# Side-chain replacements in a minibinder against a DUF4019 protein

The target is a DUF4019 domain-containing protein from Sphingomonadaceae.

Target sequence: MKRALAALALIGLSSCSLGESVPAAEKAVVKFHTMLDRGQFQQIYDQSGGIMKSTASGPQLVALLSAVHRKLGATKQAVRQGWNEQYNGDGHTLTLGYDTLYERGKAAETFVFQVSEQHVSLAGYHINSDALVLN

Starting binder sequence: MLEKYFDYKFKYDKTKDEKYLKKAEKYQKKLEKRMAKFLKKNPELKENVDDIKAQLFYNTGPPPEHNIEDFKNSIRRALKKIGLDLESED

All structures and changes in binding described here come from computation, not from experiment.

## Tyr58→His/Asn59→Tyr

What happens when two neighbouring loop residues of the starting binder become histidine and tyrosine?

Result: The variant ranks far worse, and the starting design remains the current lead. Binder Tyr58 rests against target Gln60 and Ala63, whereas the smaller histidine reaches only Gln60. Tyr59 still meets target His126 but loses the hydrogen bond from Asn59 to the target's Ile127 backbone, and binder Gln55 also loses its bond there. Either replacement could be responsible.

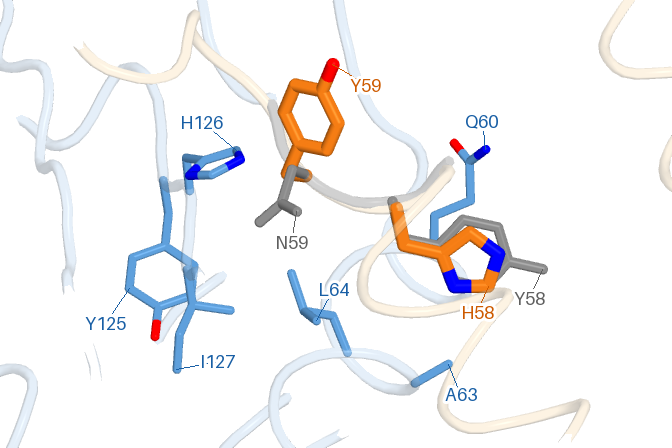
Tyr58→His/Asn59→Tyr, with old side chains in gray, new ones in orange and target residues, including Gln60, Ala63, His126 and Ile127, in blue. Here and below, any dashes link polar atoms that lie close in one sampled model; the text goes by what most predictions agree on, which may be fewer bonds.

## Asn59→Phe/Phe71→Tyr

How does the binder fare with phenylalanine at loop position 59 and tyrosine at position 71 in helix 4?

Result: Predicted affinity decreases sharply. Phe59 cannot form a side-chain hydrogen bond, and it leaves target His126 and Ile127 for Ala56, Gln60 and Leu61. Tyr71 keeps target His126 but loses Asn128, while contacts with target Ala63, Leu64 and Leu132 disappear elsewhere. The pair appears to disturb how the binder sits.

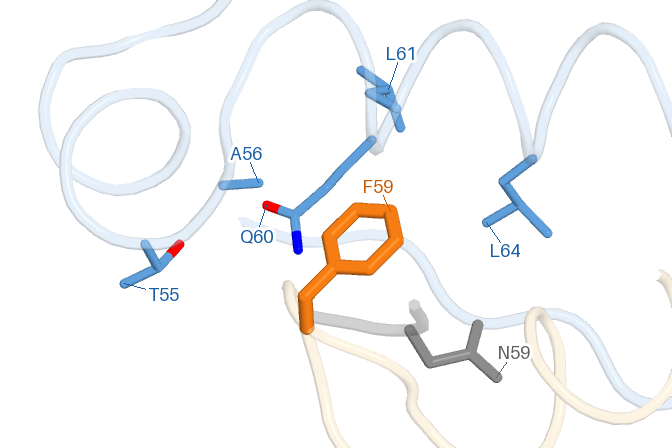
Asn59→Phe near target Ala56, Gln60 and Leu61, with the old binder overlaid on the new pose.

## Ser74→Leu

What does trading a small hydroxyl side chain for leucine do in helix 4?

Result: The replacement is predicted to be neutral and is not kept. Binder Ser74 hydrogen-bonds to target Asp130; leucine instead lies against Asp130, Val133 and Leu134. The added nonpolar contact may offset the missing bond.

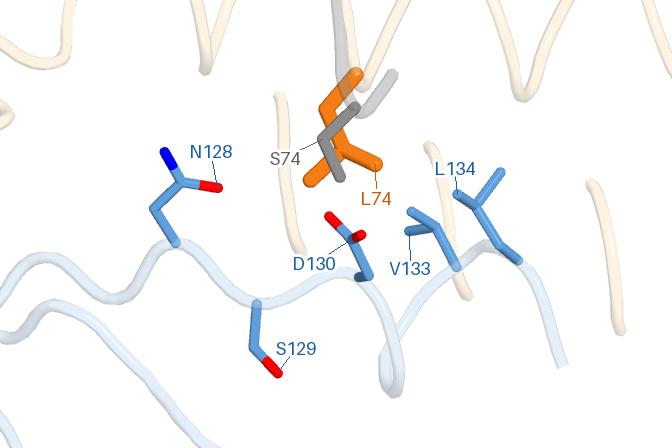
Ser74→Leu beside target Asp130, Val133 and Leu134.

## Leu39→Ala

Does shortening a leucine in helix 2 to alanine matter?

Result: This variant comes out ahead in the prediction and becomes the current lead. Neither side chain has a lasting contact with the target. Elsewhere, binder Gln55 moves its hydrogen bond from the backbone of target Ile127 to that of Ser129 and settles against Asn128. Binder Lys81 gains packing with target Leu134, while binder Thr60 loses target Thr55. A small shift of the helices is possible, but the contacts give no clear explanation.

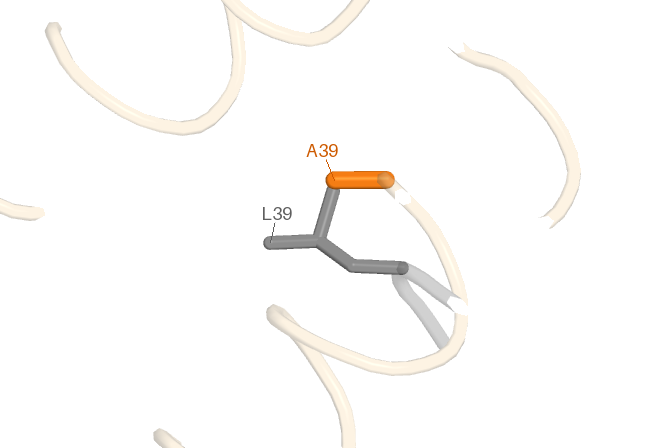
Leu39→Ala, with no target residue near enough to be shown.

## Glu47→Asp

What follows when an acidic side chain in helix 3 is shortened by one carbon?

Result: There is a predicted loss, so Glu47 stays. In the current lead, this glutamate lies along target Arg70 and Lys71 and forms salt bridges with both. Aspartate has the same charge but holds no consistent contact, probably because it is too short.

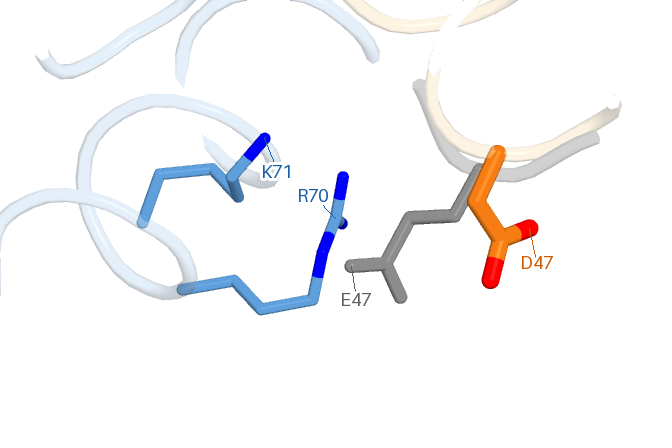
Glu47→Asp near target Arg70 and Lys71.

## Ala78→Gly

How does the design respond to removing a methyl group from helix 4?

Result: Predicted affinity increases, and Gly78 joins Ala39 in the current lead. Binder Ala78 sits against target Val133, whereas glycine only grazes Val133 and Leu134. Glycine usually destabilizes a helix, and the contacts alone do not explain the gain. One possibility is that less bulk lets helix 4 fit more comfortably against the target.

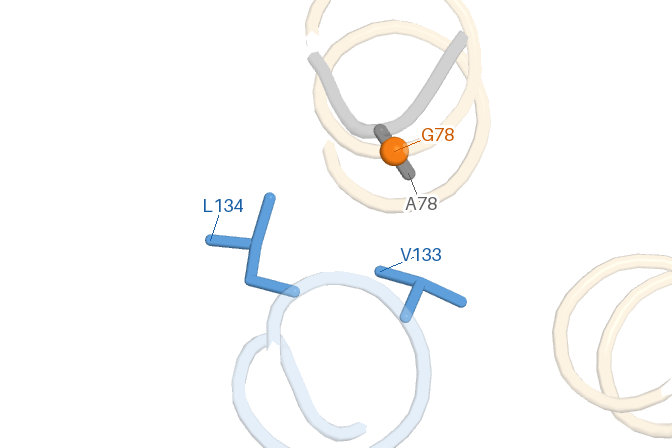
Ala78→Gly beside target Val133 and Leu134.

## Asn48→His

What is the effect of putting a histidine ring in place of an amide in helix 3?

Result: The variant ranks about the same, leaving the current lead unchanged. Binder Asn48 only brushes target Lys71 and Asn135, while histidine hydrogen-bonds to the Asn135 backbone. A bond to the very end of the target chain, likely mobile and exposed to water, may be worth little.

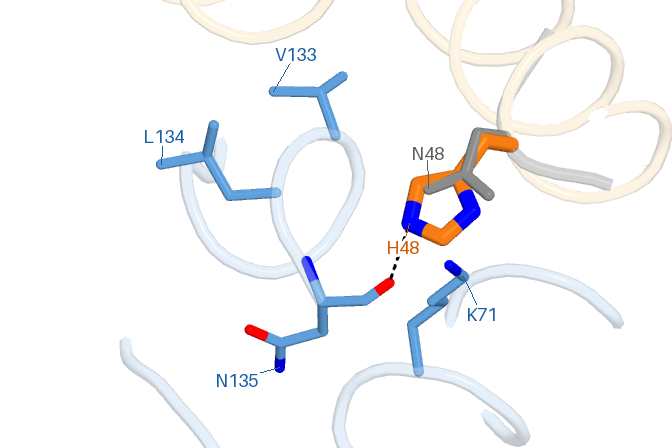
Asn48→His with target Lys71, Val133, Leu134 and Asn135.

## Pro63→Ala

Does exchanging a loop proline for the more flexible alanine alter the ranking?

Result: Predicted affinity is essentially unchanged, and Pro63 stays. Both residues lean on target His126, and in the variant binder Gly61 gains a backbone hydrogen bond with target Tyr125. The proline ring seems unnecessary for contact with the histidine.

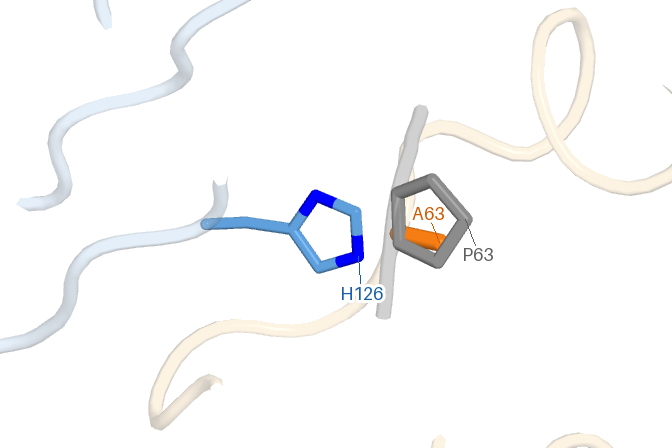
Pro63→Ala next to target His126.

## Asp70→Leu

What happens when an aspartate in helix 4 gives way to nonpolar leucine?

Result: The two designs come out level in the prediction, so leucine is not adopted. Either residue makes only glancing contact with target Asn128. The position probably lies too far toward the rim for this change in chemistry to count.

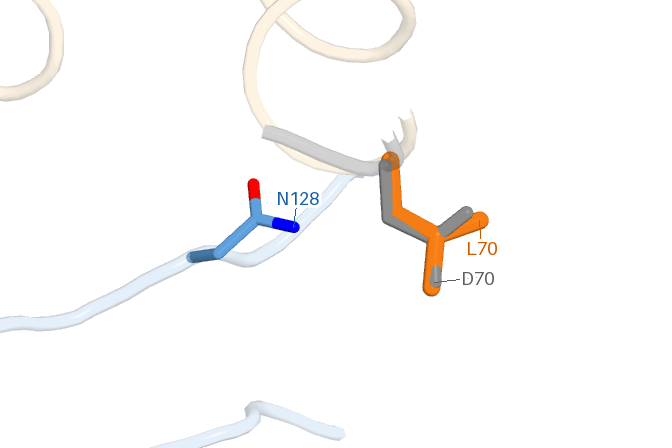
Asp70→Leu near target Asn128.

## Thr60→Leu/Phe71→Gln

How does a leucine in the loop combine with a glutamine in helix 4?

Result: The pair is predicted to be strongly deleterious and is dropped. Leu60 preserves the contact with target Met52 and the backbone hydrogen bond with target Tyr125, and adds Ala56. Gln71, however, scarcely reaches target His126 and Asn128, which the phenylalanine ring covers. Loss of that broad aromatic surface is the likelier cause, though neither replacement is tested alone.

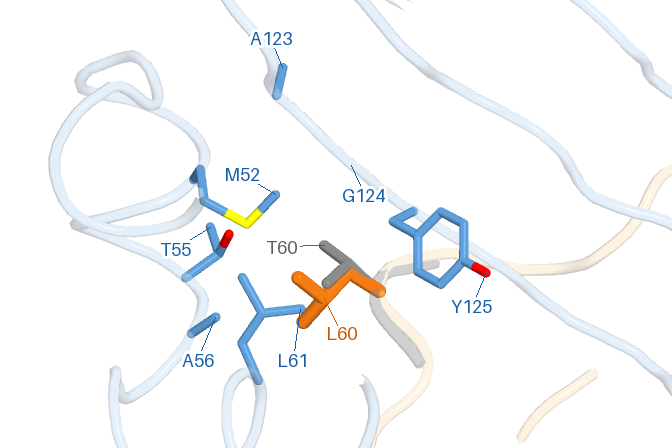
Thr60→Leu among target residues including Met52, Ala56 and Tyr125.

## Pro62→Gln/Phe71→Tyr

What comes of glutamine at loop position 62 together with tyrosine at position 71?

Result: There is no clear predicted gain or loss, and neither replacement is kept. Binder Pro62 skims target His126, and glutamine only skims His126 and Thr110. Tyr71 maintains the ring's contacts with target His126 and Asn128, although binder Gln55 loses its packing against Asn128. Tyrosine thus looks acceptable here, which points to position 59 as the likely problem in Asn59→Phe/Phe71→Tyr.

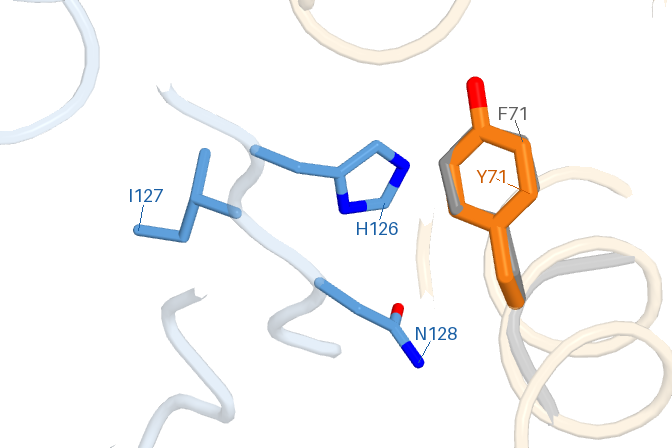
Phe71→Tyr beside target His126, Ile127 and Asn128.

## Arg77→Ile/Gly78→Leu

How do two adjacent branched, nonpolar side chains perform in helix 4?

Result: The variant falls far behind the current lead in the prediction. Ile77 touches target Val133 but gives up the arginine's salt bridge with target Asp130, and Leu78 hardly meets Val133 despite its size. Farther away, binder Glu47 loses its packing with target Arg70 and Lys71 and its salt bridge to Lys71, while binder Lys16 gains one with target Asp90. The binder may have shifted, but the effects of lost charge and added bulk cannot be separated.

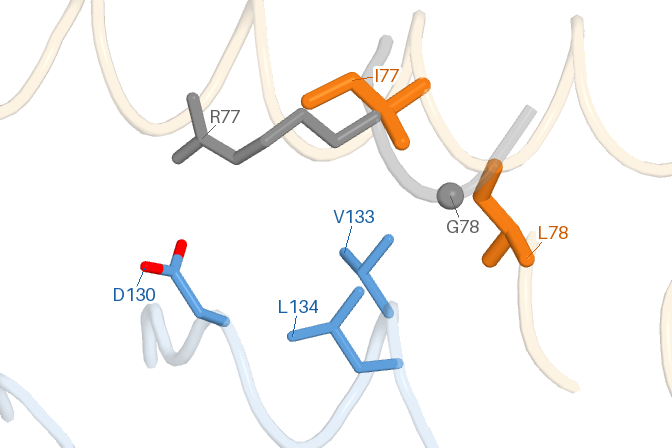
Arg77→Ile/Gly78→Leu with target Asp130, Val133 and Leu134.

## Gly61→Ala/Pro63→Thr

What if the loop takes alanine in place of glycine and threonine in place of proline?

Result: The variant ranks better and becomes the current lead, retaining Ala39 and Gly78. Binder Gly61 has only faint contact with target His126, whereas alanine nestles against Gly124 and Tyr125 and makes a backbone hydrogen bond with Tyr125. Thr63 stays against target His126 and adds a hydrogen bond to it, and binder Pro64 now meets that histidine too. A methyl group and a hydroxyl plausibly improve the loop's fit along this target strand, though the credit belongs to the pair.

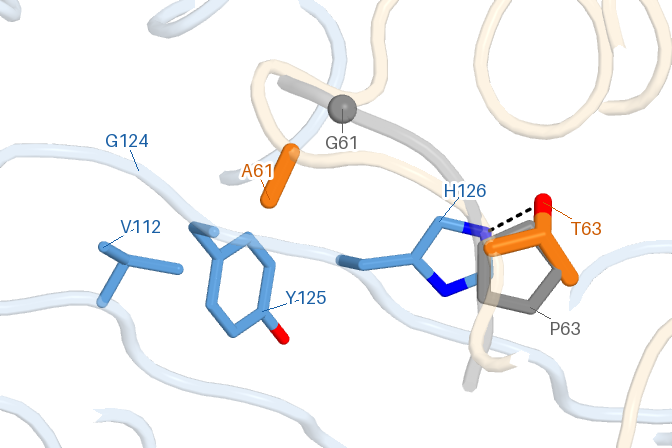
Gly61→Ala/Pro63→Thr with target Val112, Gly124, Tyr125 and His126.

## Ser74→Thr

Does adding a methyl group beside this hydroxyl in helix 4 make a difference?

Result: Predicted affinity holds steady, and Ser74 remains. Both side chains hydrogen-bond to target Asn128 and Asp130, so the shared hydroxyl probably does the same job. Binder Gln55 loses its packing against target Asn128 at no evident cost.

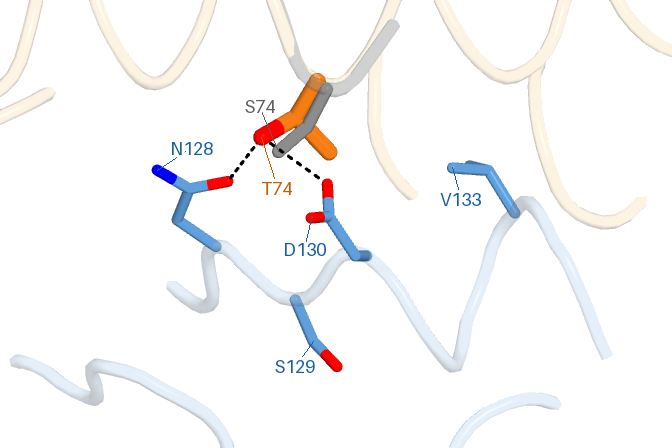
Ser74→Thr near target Asn128, Ser129, Asp130 and Val133.

## Glu47→Arg

What does reversing the charge at position 47 in helix 3 do?

Result: The reversal is predicted to be neutral and is not carried forward. Binder Glu47 contacts target Arg70 and Lys71, with a salt bridge to Arg70. Arginine still lies against Arg70, despite bringing two positive charges together. Since the shorter aspartate ranks worse, reach may matter more than charge here.

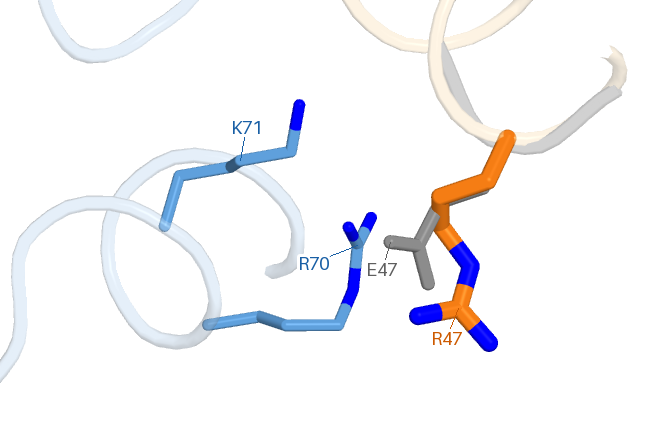
Glu47→Arg beside target Arg70 and Lys71.

## Asn59→Tyr/Asp70→His

Where does a variant with tyrosine at loop position 59 and histidine in helix 4 rank?

Result: It shows a large predicted loss, and the current lead stands. Tyr59 gives up target His126 and the hydrogen bond to the Ile127 backbone, and merely grazes Thr55. His70 loses a marginal contact with target Asn128, and binder Gln55 disengages from target Asn128, Ser129 and Val133. Position 70 tolerates leucine, while every variant with an aromatic residue at 59 ranks far worse, so replacing Asn59 is the probable cause.

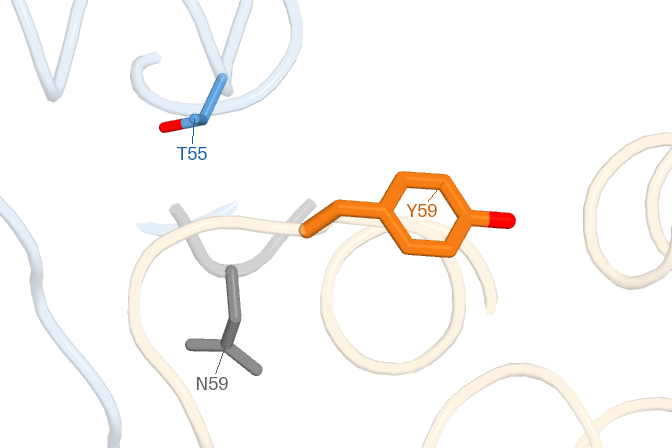
Asn59→Tyr near target Thr55, with the old binder superimposed on the new pose.

## Thr60→Ser

What happens when this loop threonine loses its methyl group?

Result: The ranking hardly moves, so Thr60 is retained. Serine keeps the hydrogen bonding to the backbone of target Tyr125 but no longer reaches Met52 and Ala56, and binder Pro64 loses contact with target His126. Those packing contacts appear dispensable in this variant.

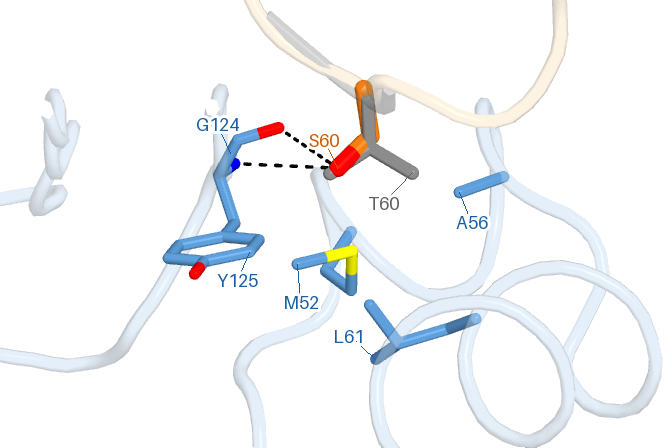
Thr60→Ser with target Met52, Ala56, Gly124 and Tyr125.

## Thr60→Pro

How does proline, with neither a hydroxyl nor a backbone NH, fare at the same position?

Result: It comes out even with the current lead in the prediction and is not adopted. Proline forfeits the hydrogen bonding to target Tyr125 but fits against Met52, Ala56, Leu61 and Tyr125, while binder Gln55 gains a hydrogen bond to target Asn128. Taken with serine, this suggests that either polar bonding or nonpolar packing can serve at position 60.

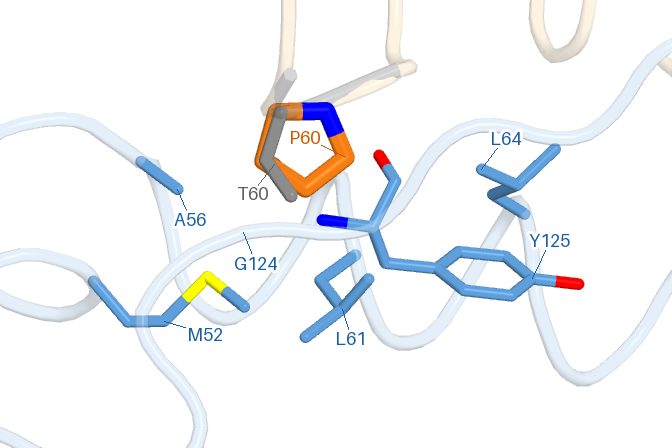
Thr60→Pro among target Met52, Ala56, Leu61 and Tyr125.

## Leu39→Ala/Gly61→Ala/Pro63→Thr/Ala78→Gly

The best design overall carries these four replacements. It ranks far better than the starting binder, and its interface is predicted with confidence.

Final binder sequence: MLEKYFDYKFKYDKTKDEKYLKKAEKYQKKLEKRMAKFAKKNPELKENVDDIKAQLFYNTAPTPEHNIEDFKNSIRRGLKKIGLDLESED

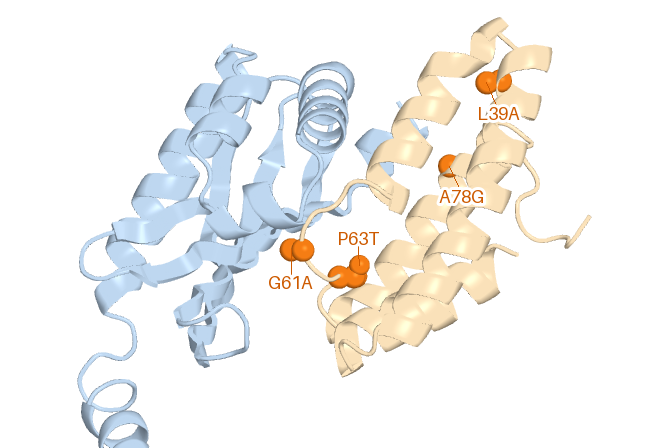
The whole final complex, with the target in pale blue, the binder in pale orange and side chains that differ from the start as orange spheres.

## What this target wants from a binder

The predictions favor a binder loop that follows the target strand from Gly124 to Ile127. Binder Asn59 supplies a compact amide for the Ile127 backbone, while Ala61 and Thr63 together add close packing and hydrogen bonds. Position 60 accepts threonine, serine or proline.

In helix 4, they favor an aromatic ring at 71 against target His126 and Asn128, and glycine at 78 near target Val133. Binder Arg77 pairs with target Asp130, and position 74 accepts a small hydroxyl side chain or leucine. In helix 3, a long side chain at 47 reaches target Arg70. Binder Asp51 forms salt bridges with target Arg70 and Lys71, and binder Gln55 contacts target Asn128, Ser129, Leu132 and Val133, but neither is varied. Away from the interface, alanine at 39 ranks above leucine.

The predictions argue against aspartate at 47. On the evidence of paired replacements only, they also argue against aromatic residues at 59, glutamine at 71, and bulky nonpolar residues at 77 and 78 together.